Side-chain swaps in a minibinder against LrpC

The starting design, an 88-residue minibinder, lay along a strand of the HTH-type transcriptional regulator LrpC and reached across the neighboring helix. Structures and outcomes here were computed rather than measured, so every statement about binding is a prediction.

Target: MASEPRRNGLLDPTNIRLIEELQANARLTLAELGRRVGLSAPAVAERMGRLEDAGVITGYHAAVDPRALGYGLGAILRIRPAPRQIAAVADLARETGEVAECHRITGEDCFLMRLHVRDVEQLEELIDRFAFFGQTTTSIMQTSPVASRPAPLPGP

Starting binder: RRAAASTITRSGRVLTFTLTSGSGLTYAFATFSETDDGHRELEIQTYFRPPASDEDREDYPEFRKLFRAFLKAFLLAFLDALARRRRR

The two are predicted to dock like this:
């Protein structure tokens, strides 16, 4: 499937290096970023603004360990929606904060979700809510050797 | 008027819990298994089904309580066994 229209000219080598530095530490000052990429602070600000306006940089966020917030149990939930329930599953996922991500995928189970819950009771409550709309299959996350990371930056 | 029933079956290294309504409709099952490599799996599968009768619709809250009790017992035992055995 074709992606969104390319943002031509925005992924020059300097902007790629800038994104790389920001992905490693978004709390760097404009001056520090400038020293790392060979630009003045105002020039860095201008480039960041263009990347943000174009939607290449979609935001800045703290990365937080769900276990430190009391979410001690992770799970992967897949669901095969009952007829005419695809929209309802998507809506429920959007309004459920414990759903950290939700993807519509190909195959018989056409949604896959990653959940962070406090305990077994909360997990059962979520399974029950989704099971109203279709057949669910839930697997417990044991370890996550790669929890989440961005796609690789394009090469030289 | 019959109550929901639960069964536990074993086939080799696989234990299966099944929760069935009084009309025989399967609402949930879970399997707990250990592969030859010593990896453990817990898979929980639920079904959405139209009620087969008014009795099934009225029984659903009780089925949910039974499913929760099963999930709690098996999941906690699975997590405890994982923590006690060997490190990942």
């Amino acid at each position: 499937m074709a992606s969104e229209p390319r943002r031509n000219g925005l992924l020059d080598p300097t902007n790629i290096r800038l994104i790389e530095e920001l992905q490693a530490n978004a709390r760097l000052t404009l001056a520090e970023l400038g020293r790392r990429v060979g630009l003045s602070a105002p020039a860095v600000a201008e480039r960041m603004g263009r990347l943000e306006d174009a939607g290449v940089i979609t935001g800045y966020h703290a990365a937080v360990d769900p276990r430190a917030l009391g979410y001690g149990l992770g799970a992967i939930l897949r669901i095969r929606p009952a007829p005419r329930q695809i929209a309802a599953v998507a809506d429920l996922a959007r309004e459920t904060g414990e759903v950290a991500e939700c993807h519509r995928i190909t195959g018989e189970d056409c949604f896959l979700m990653r959940l962070h819950v406090r305990d077994v009771e909360q997990l059962e409550e979520l399974i029950d809510r989704f099971a109203f709309f279709g057949q669910t299959t839930t697997s417990i996350m044991q370890t996550s050797p790669v929890a989440s990371r961005p796609a690789p930056l394009p090469g030289p | 008027r019959r109550a929901a029933a639960s069964t536990i079956t074993r086939s080799g290294r696989v234990l299966t819990f099944t929760l069935t309504s009084g009309s025989g409709l399967t609402y949930a099952f879970a399997t707990f298994s250990e592969t030859d490599d010593g990896h453990r799996e817990l898979e929980i599968q639920t079904y959405f089904r139209p009620p087969a009768s008014d009795e099934d619709r009225e029984d659903y809250p009780e089925f949910r309580k039974l499913f929760r009790a099963f999930l709690k017992a098996f999941l906690l035992a699975f997590l405890d066994a994982l923590a006690r055995r060997r490190r990942r």

The binder's fourth strand paired with the target strand through backbone hydrogen bonds, I44 to target T138 and T46 to target T136. Just beyond it, binder F48 rested on target A131, F132 and G134. On the binder's helix, R64 and R68 formed salt bridges to the acidic patch of target E121, E124, E125 and D128, while L71, K72 and L75 covered target V120. This design was the first incumbent, the best so far against which a trial was judged.

1. L42->H, F67->Y and L82->W, compared with the incumbent, were predicted to reduce affinity. Binder F67 had packed against target E124, while L42 and L82 had only grazed the target. The variant had no reliable placement, so the cost of these bulkier or more polar side chains could not be divided among them.

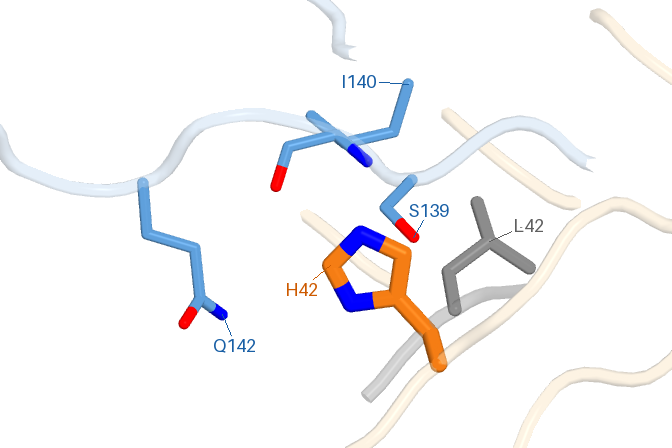
L42->H near target S139, I140 and Q142, with the old side chain gray, the new one orange and target residues blue. The close-ups each come from a single predicted structure, whose polar contacts are dashed; some don't hold up in repeat predictions, and the text doesn't count them.

2. The predicted effect of Y47->S, R64->Y and R88->H was weaker binding. Binder Y47 had lain against target Q135, R64 had bridged to target E124 and D128, and R88 had no lasting contact. No dependable pose emerged. Removing a positive charge from the acidic patch was a plausible cause, though not an isolated one.

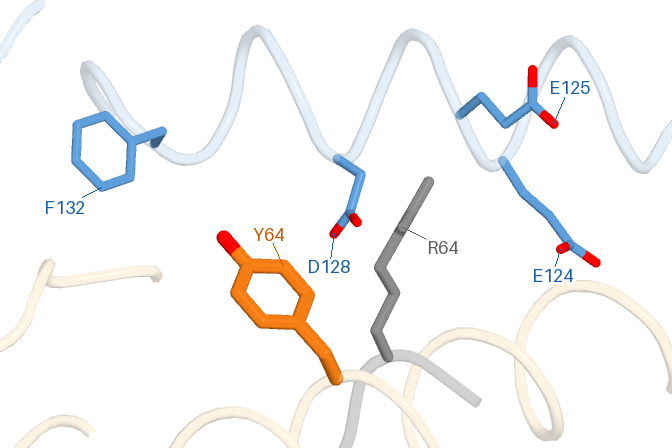
R64->Y with target E124, E125, D128 and F132.

3. Taken together, Y47->S and L75->V appeared binding-neutral in the model, and the incumbent stayed. Serine barely reached target Q135, while valine kept target V120 and I140 but let go of target L73. This tolerance of S47 pointed toward R64->Y as the likelier liability in trial 2.

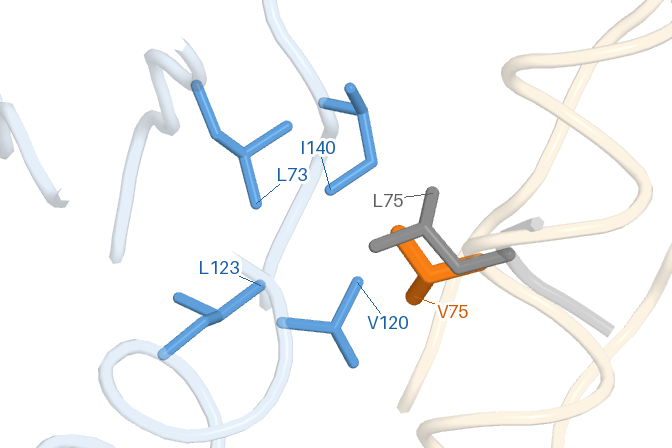
L75->V with target L73, V120, L123 and I140.

4. For the Y60->P, L71->R and L75->N variant, predicted binding deteriorated. Binder Y60 had hydrogen-bonded to target D128, and both leucines had covered target V120. The model found no convincing pose. Proline could have disturbed the helix, and polar side chains probably suited the hydrophobic patch poorly.

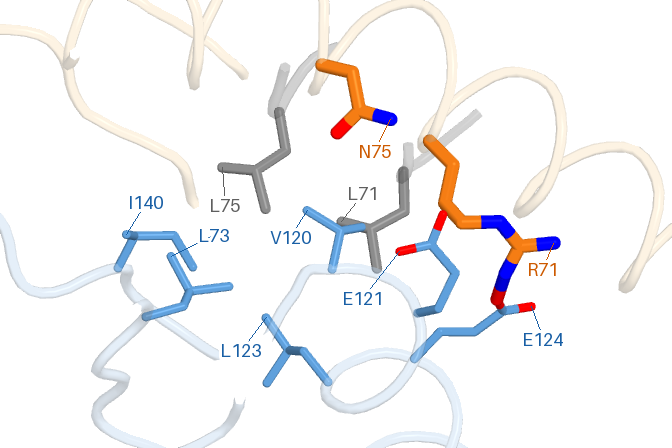
L71->R and L75->N with target L73, V120, E121, L123, E124 and I140.

5. With F48->D, the complex was expected to be less stable. The binder's ring had rested on target A131, F132 and G134, and the aspartate variant could not be placed with confidence. A negative charge may have been unwelcome on this largely nonpolar surface near target D128.

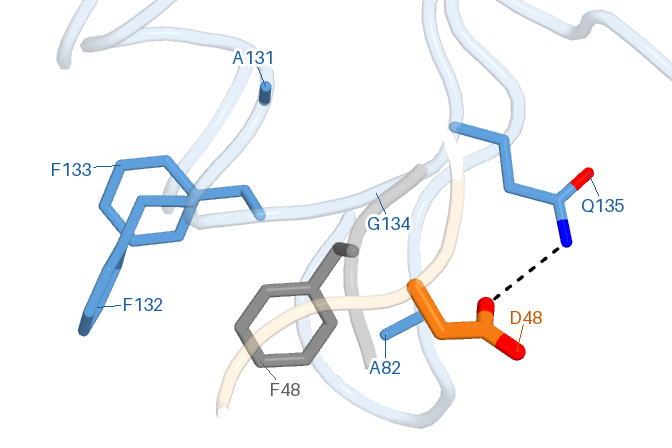
F48->D with target A82, A131, F132, F133, G134 and Q135.

6. R40->V, Y47->Q and L75->V were predicted to enhance affinity, and all three entered the incumbent. Binder V40 kept the backbone hydrogen bond to target Q142, Q47 still lay on target Q135, and V75 touched target V120 and I140. Binder F78 and L82 gained packing on target I140 and Q142, respectively. The helix end may have seated better, but no single swap could be credited.

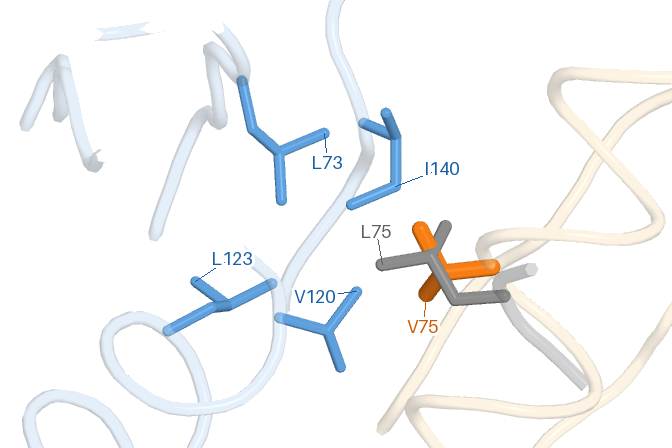
L75->V beside target L73, V120, L123 and I140.

7. The expected effect of L42->V, L71->V and R86->Y was a weakening of binding. Of these binder residues, only L71 had made substantial contact, with target V120 and E124. The variant lacked a trustworthy pose, perhaps because valine was too short at 71, although the other swaps could have contributed.

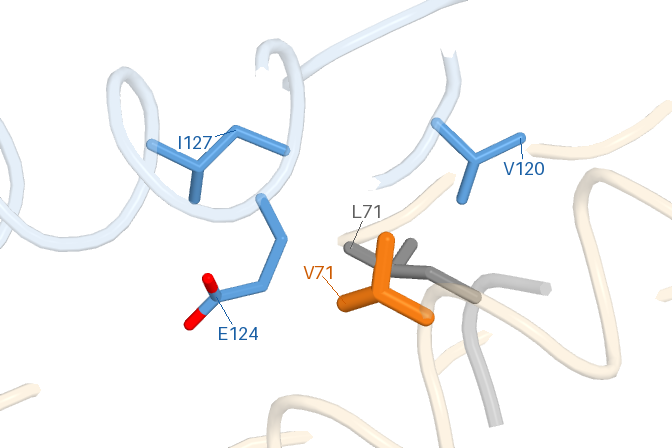
L71->V with target V120, E124 and I127.

8. Taken on its own, Q47->L appeared neutral for predicted binding and was not kept. Leucine lay against target Q135 as glutamine had, suggesting that this contact did not need an amide. Elsewhere, binder L79 reached target L73.

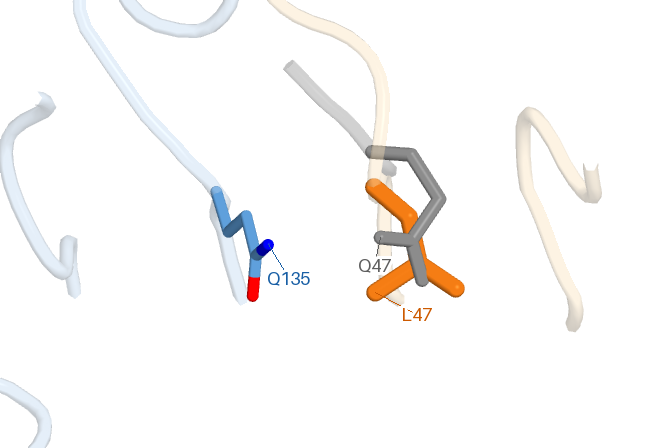
Q47->L with target Q135.

9. For the T26->A, T46->A and Y60->H variant, predicted binding improved, and it became the incumbent. Binder position 26 had no steady contact before or after. A46 gave up the threonine hydroxyl but kept backbone pairing with target T136. H60 retained the hydrogen bond to target D128 and added packing on target F132, while binder F48 gained a backbone hydrogen bond to target A131. The set seemed to allow a closer fit around the strand's end.

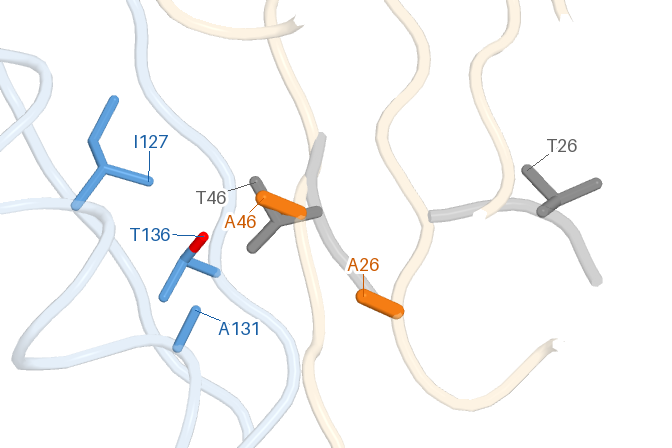
T46->A and T26->A, with target I127, A131 and T136.

10. With E43->A, Q47->E and R85->E, the complex was expected to be far less stable. Binder A43 lost the packing on target T137, E47 still touched target G134 and Q135, and position 85 stayed out of contact. Binder F48 and H60 slipped off target F132, and F67 off target E124. A more negative binder may have suited this acidic target poorly.

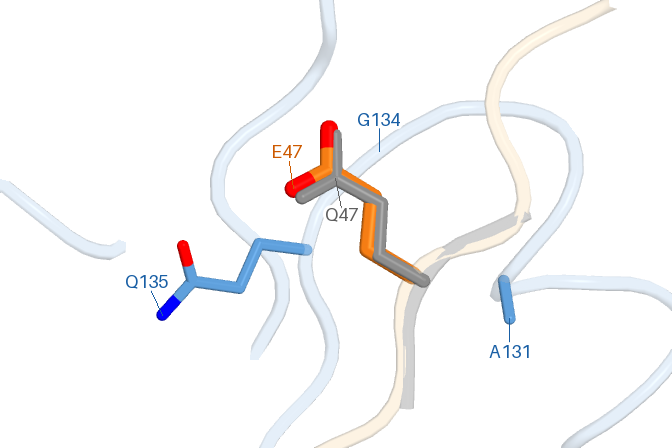
Q47->E with target A131, G134 and Q135.

11. E43->R and F48->T were predicted to preserve affinity, leaving the incumbent in place. Binder R43 packed on target T137 as glutamate had. T48 lost the ring's packing but kept the backbone bond to target A131 and added a hydrogen bond to the backbone of target F132. An aromatic side chain seemed dispensable here.

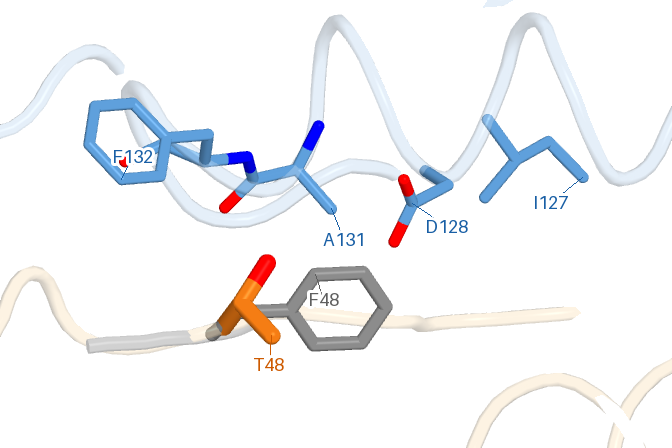
F48->T with target I127, D128, A131 and F132.

12. The computed effect of A46->Y, R64->H and F78->I was weaker binding. Binder Y46 added contacts with target I127, D128 and A131, and I78 kept those with target I140 and Q142. However, H64 traded the salt bridges for a hydrogen bond to target E124, and binder F48 lost its backbone bond to target A131. The tyrosine may have wedged that loop away, or the lost charge may have outweighed its packing.

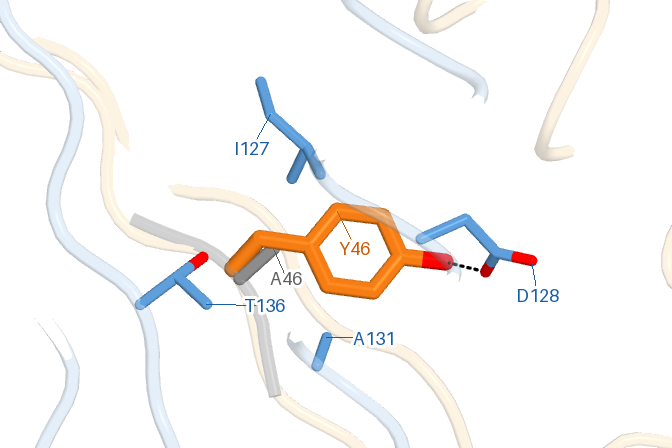
A46->Y with target I127, D128, A131 and T136.

13. Taken as a pair, A30->L and P51->D appeared to favor binding in the model, and both were carried forward. Binder L30, like the alanine, made no steady target contact, whereas D51 newly packed against target F132. Binder Y27 gained packing on target Q135, and I44 on target T138 and I140, while E43 left target T137. Either swap might have adjusted how the sheet sat.

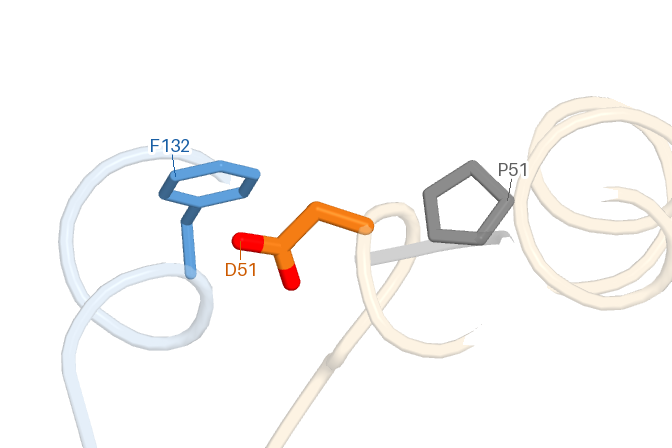
P51->D with target F132.

14. For the L42->P and Q47->N variant, predicted binding deteriorated sharply. Binder position 42 still only brushed the target, and the shorter N47 kept target Q135 but lost target G134. Binder I44 lost its packing on target T138 and I140. Proline, which lacks a backbone NH, plausibly distorted the pairing strand.

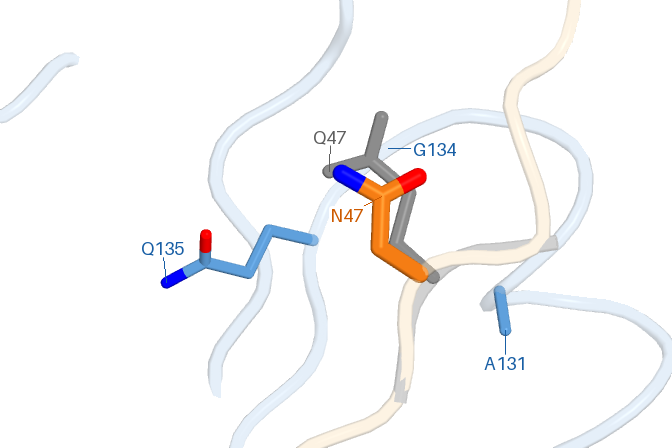
Q47->N with target A131, G134 and Q135.

15. With I44->K, the complex was expected to be much less stable. The binder's isoleucine had paired with target T138 and packed on it and target I140; with lysine, no credible pose remained. This lone swap suggested that the site could not accommodate a buried charge.

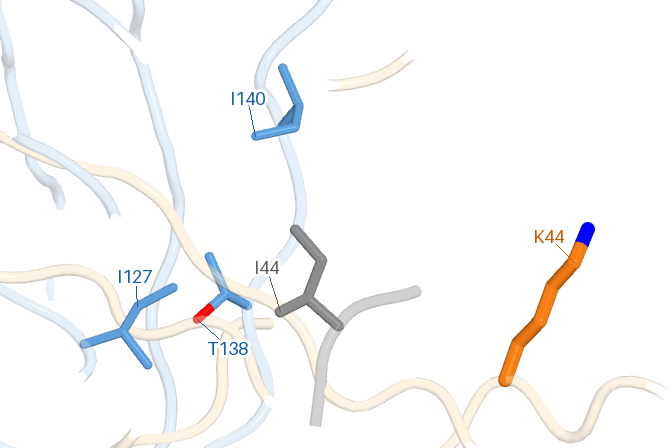
I44->K, laid onto the earlier design's pose, with target I127, T138 and I140.

16. Y27->R, I44->M and R64->K were predicted to reduce affinity greatly. Binder M44 reproduced the isoleucine's contacts, but R27 lost both the hydrogen bond and the packing with target Q135. K64 bridged only to target D128, releasing target E124, and binder H60 lost its bond to target D128. These polar losses offered a likelier explanation than the methionine.

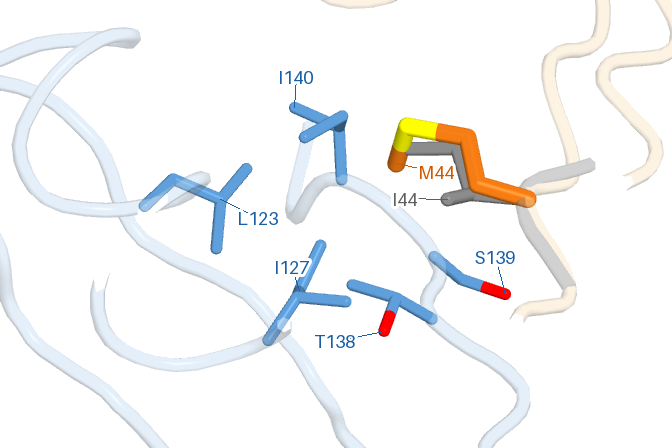
I44->M with target L123, I127, T138, S139 and I140.

17. The predicted effect of Q45->R, A46->E and R64->K was much weaker binding. Binder R45 gained packing on target T137. E46 kept the backbone pairing and touched target I127 and A131, but brought its negative charge close to target D128. K64 formed neither of the arginine's salt bridges. Repulsion and lost charge pairing may both have contributed.

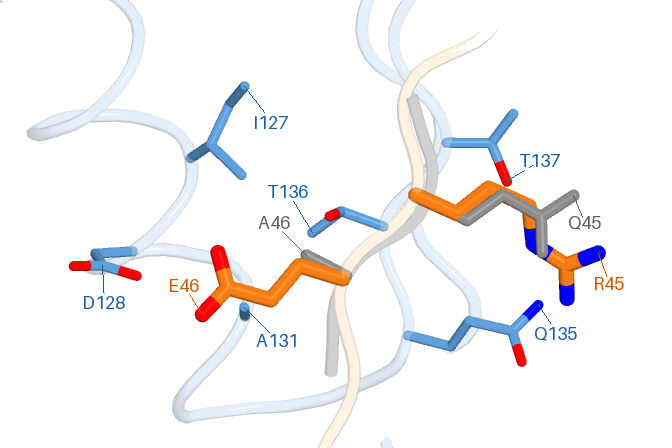
A46->E and Q45->R with target I127, D128, A131, Q135, T136 and T137.

18. Taken on its own, F48->A appeared to favor predicted binding, and it was kept. The binder's alanine gave up packing on target D128 but retained both packing and the backbone bond with target A131, and binder E43 regained target T137. Alongside the aspartate and threonine results, this suggested a site needing backbone contact and no negative charge, rather than bulk.

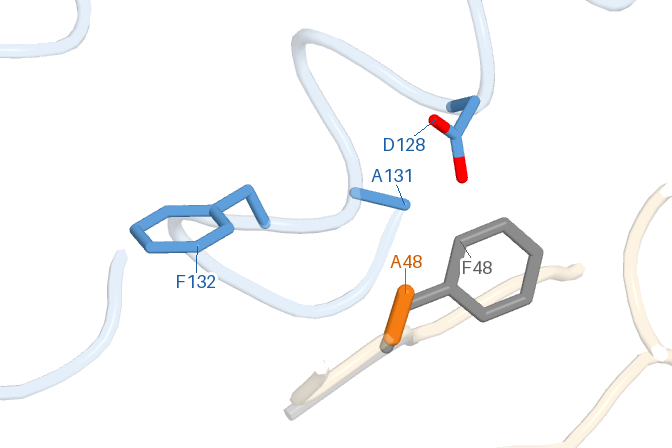
F48->A with target D128, A131 and F132.

The last incumbent was the best design overall, with a confidently modeled interface and far better predicted binding than the start. It carried T26->A, A30->L, R40->V, T46->A, Y47->Q, F48->A, P51->D, Y60->H and L75->V.

Final binder: RRAAASTITRSGRVLTFTLTSGSGLAYAFLTFSETDDGHVELEIQAQARPDASDEDREDHPEFRKLFRAFLKAFVLAFLDALARRRRR

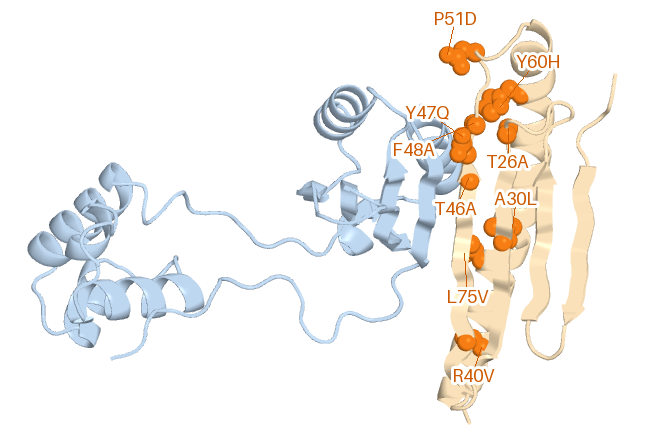
The final complex, with the target pale blue, the binder pale orange and side chains that differ from the start as orange spheres.

The predictions favored an intact binder strand, with the backbones of 44 and 46 paired to target T138 and T136, and that of 48 bonded to target A131. They favored a hydrophobic side chain at binder 44 and small, uncharged ones at 46 and 48, while 47 accepted several neutral residues. Binder Y27 met target Q135, and P50 and D51 rested on target F132.

On the binder's helix, the favored designs faced the target's acidic patch with H60, R64, R68 and K72, and covered target V120 and I140 with the nonpolar L71, V75 and F78. Every replacement of R64 fared worse, though always alongside other swaps. The clearest things to avoid were lysine at binder 44 and aspartate at 48. Evidence from combined swaps also argued against proline in the pairing strand or helix, glutamate or bulk at 46, and polar side chains over target V120.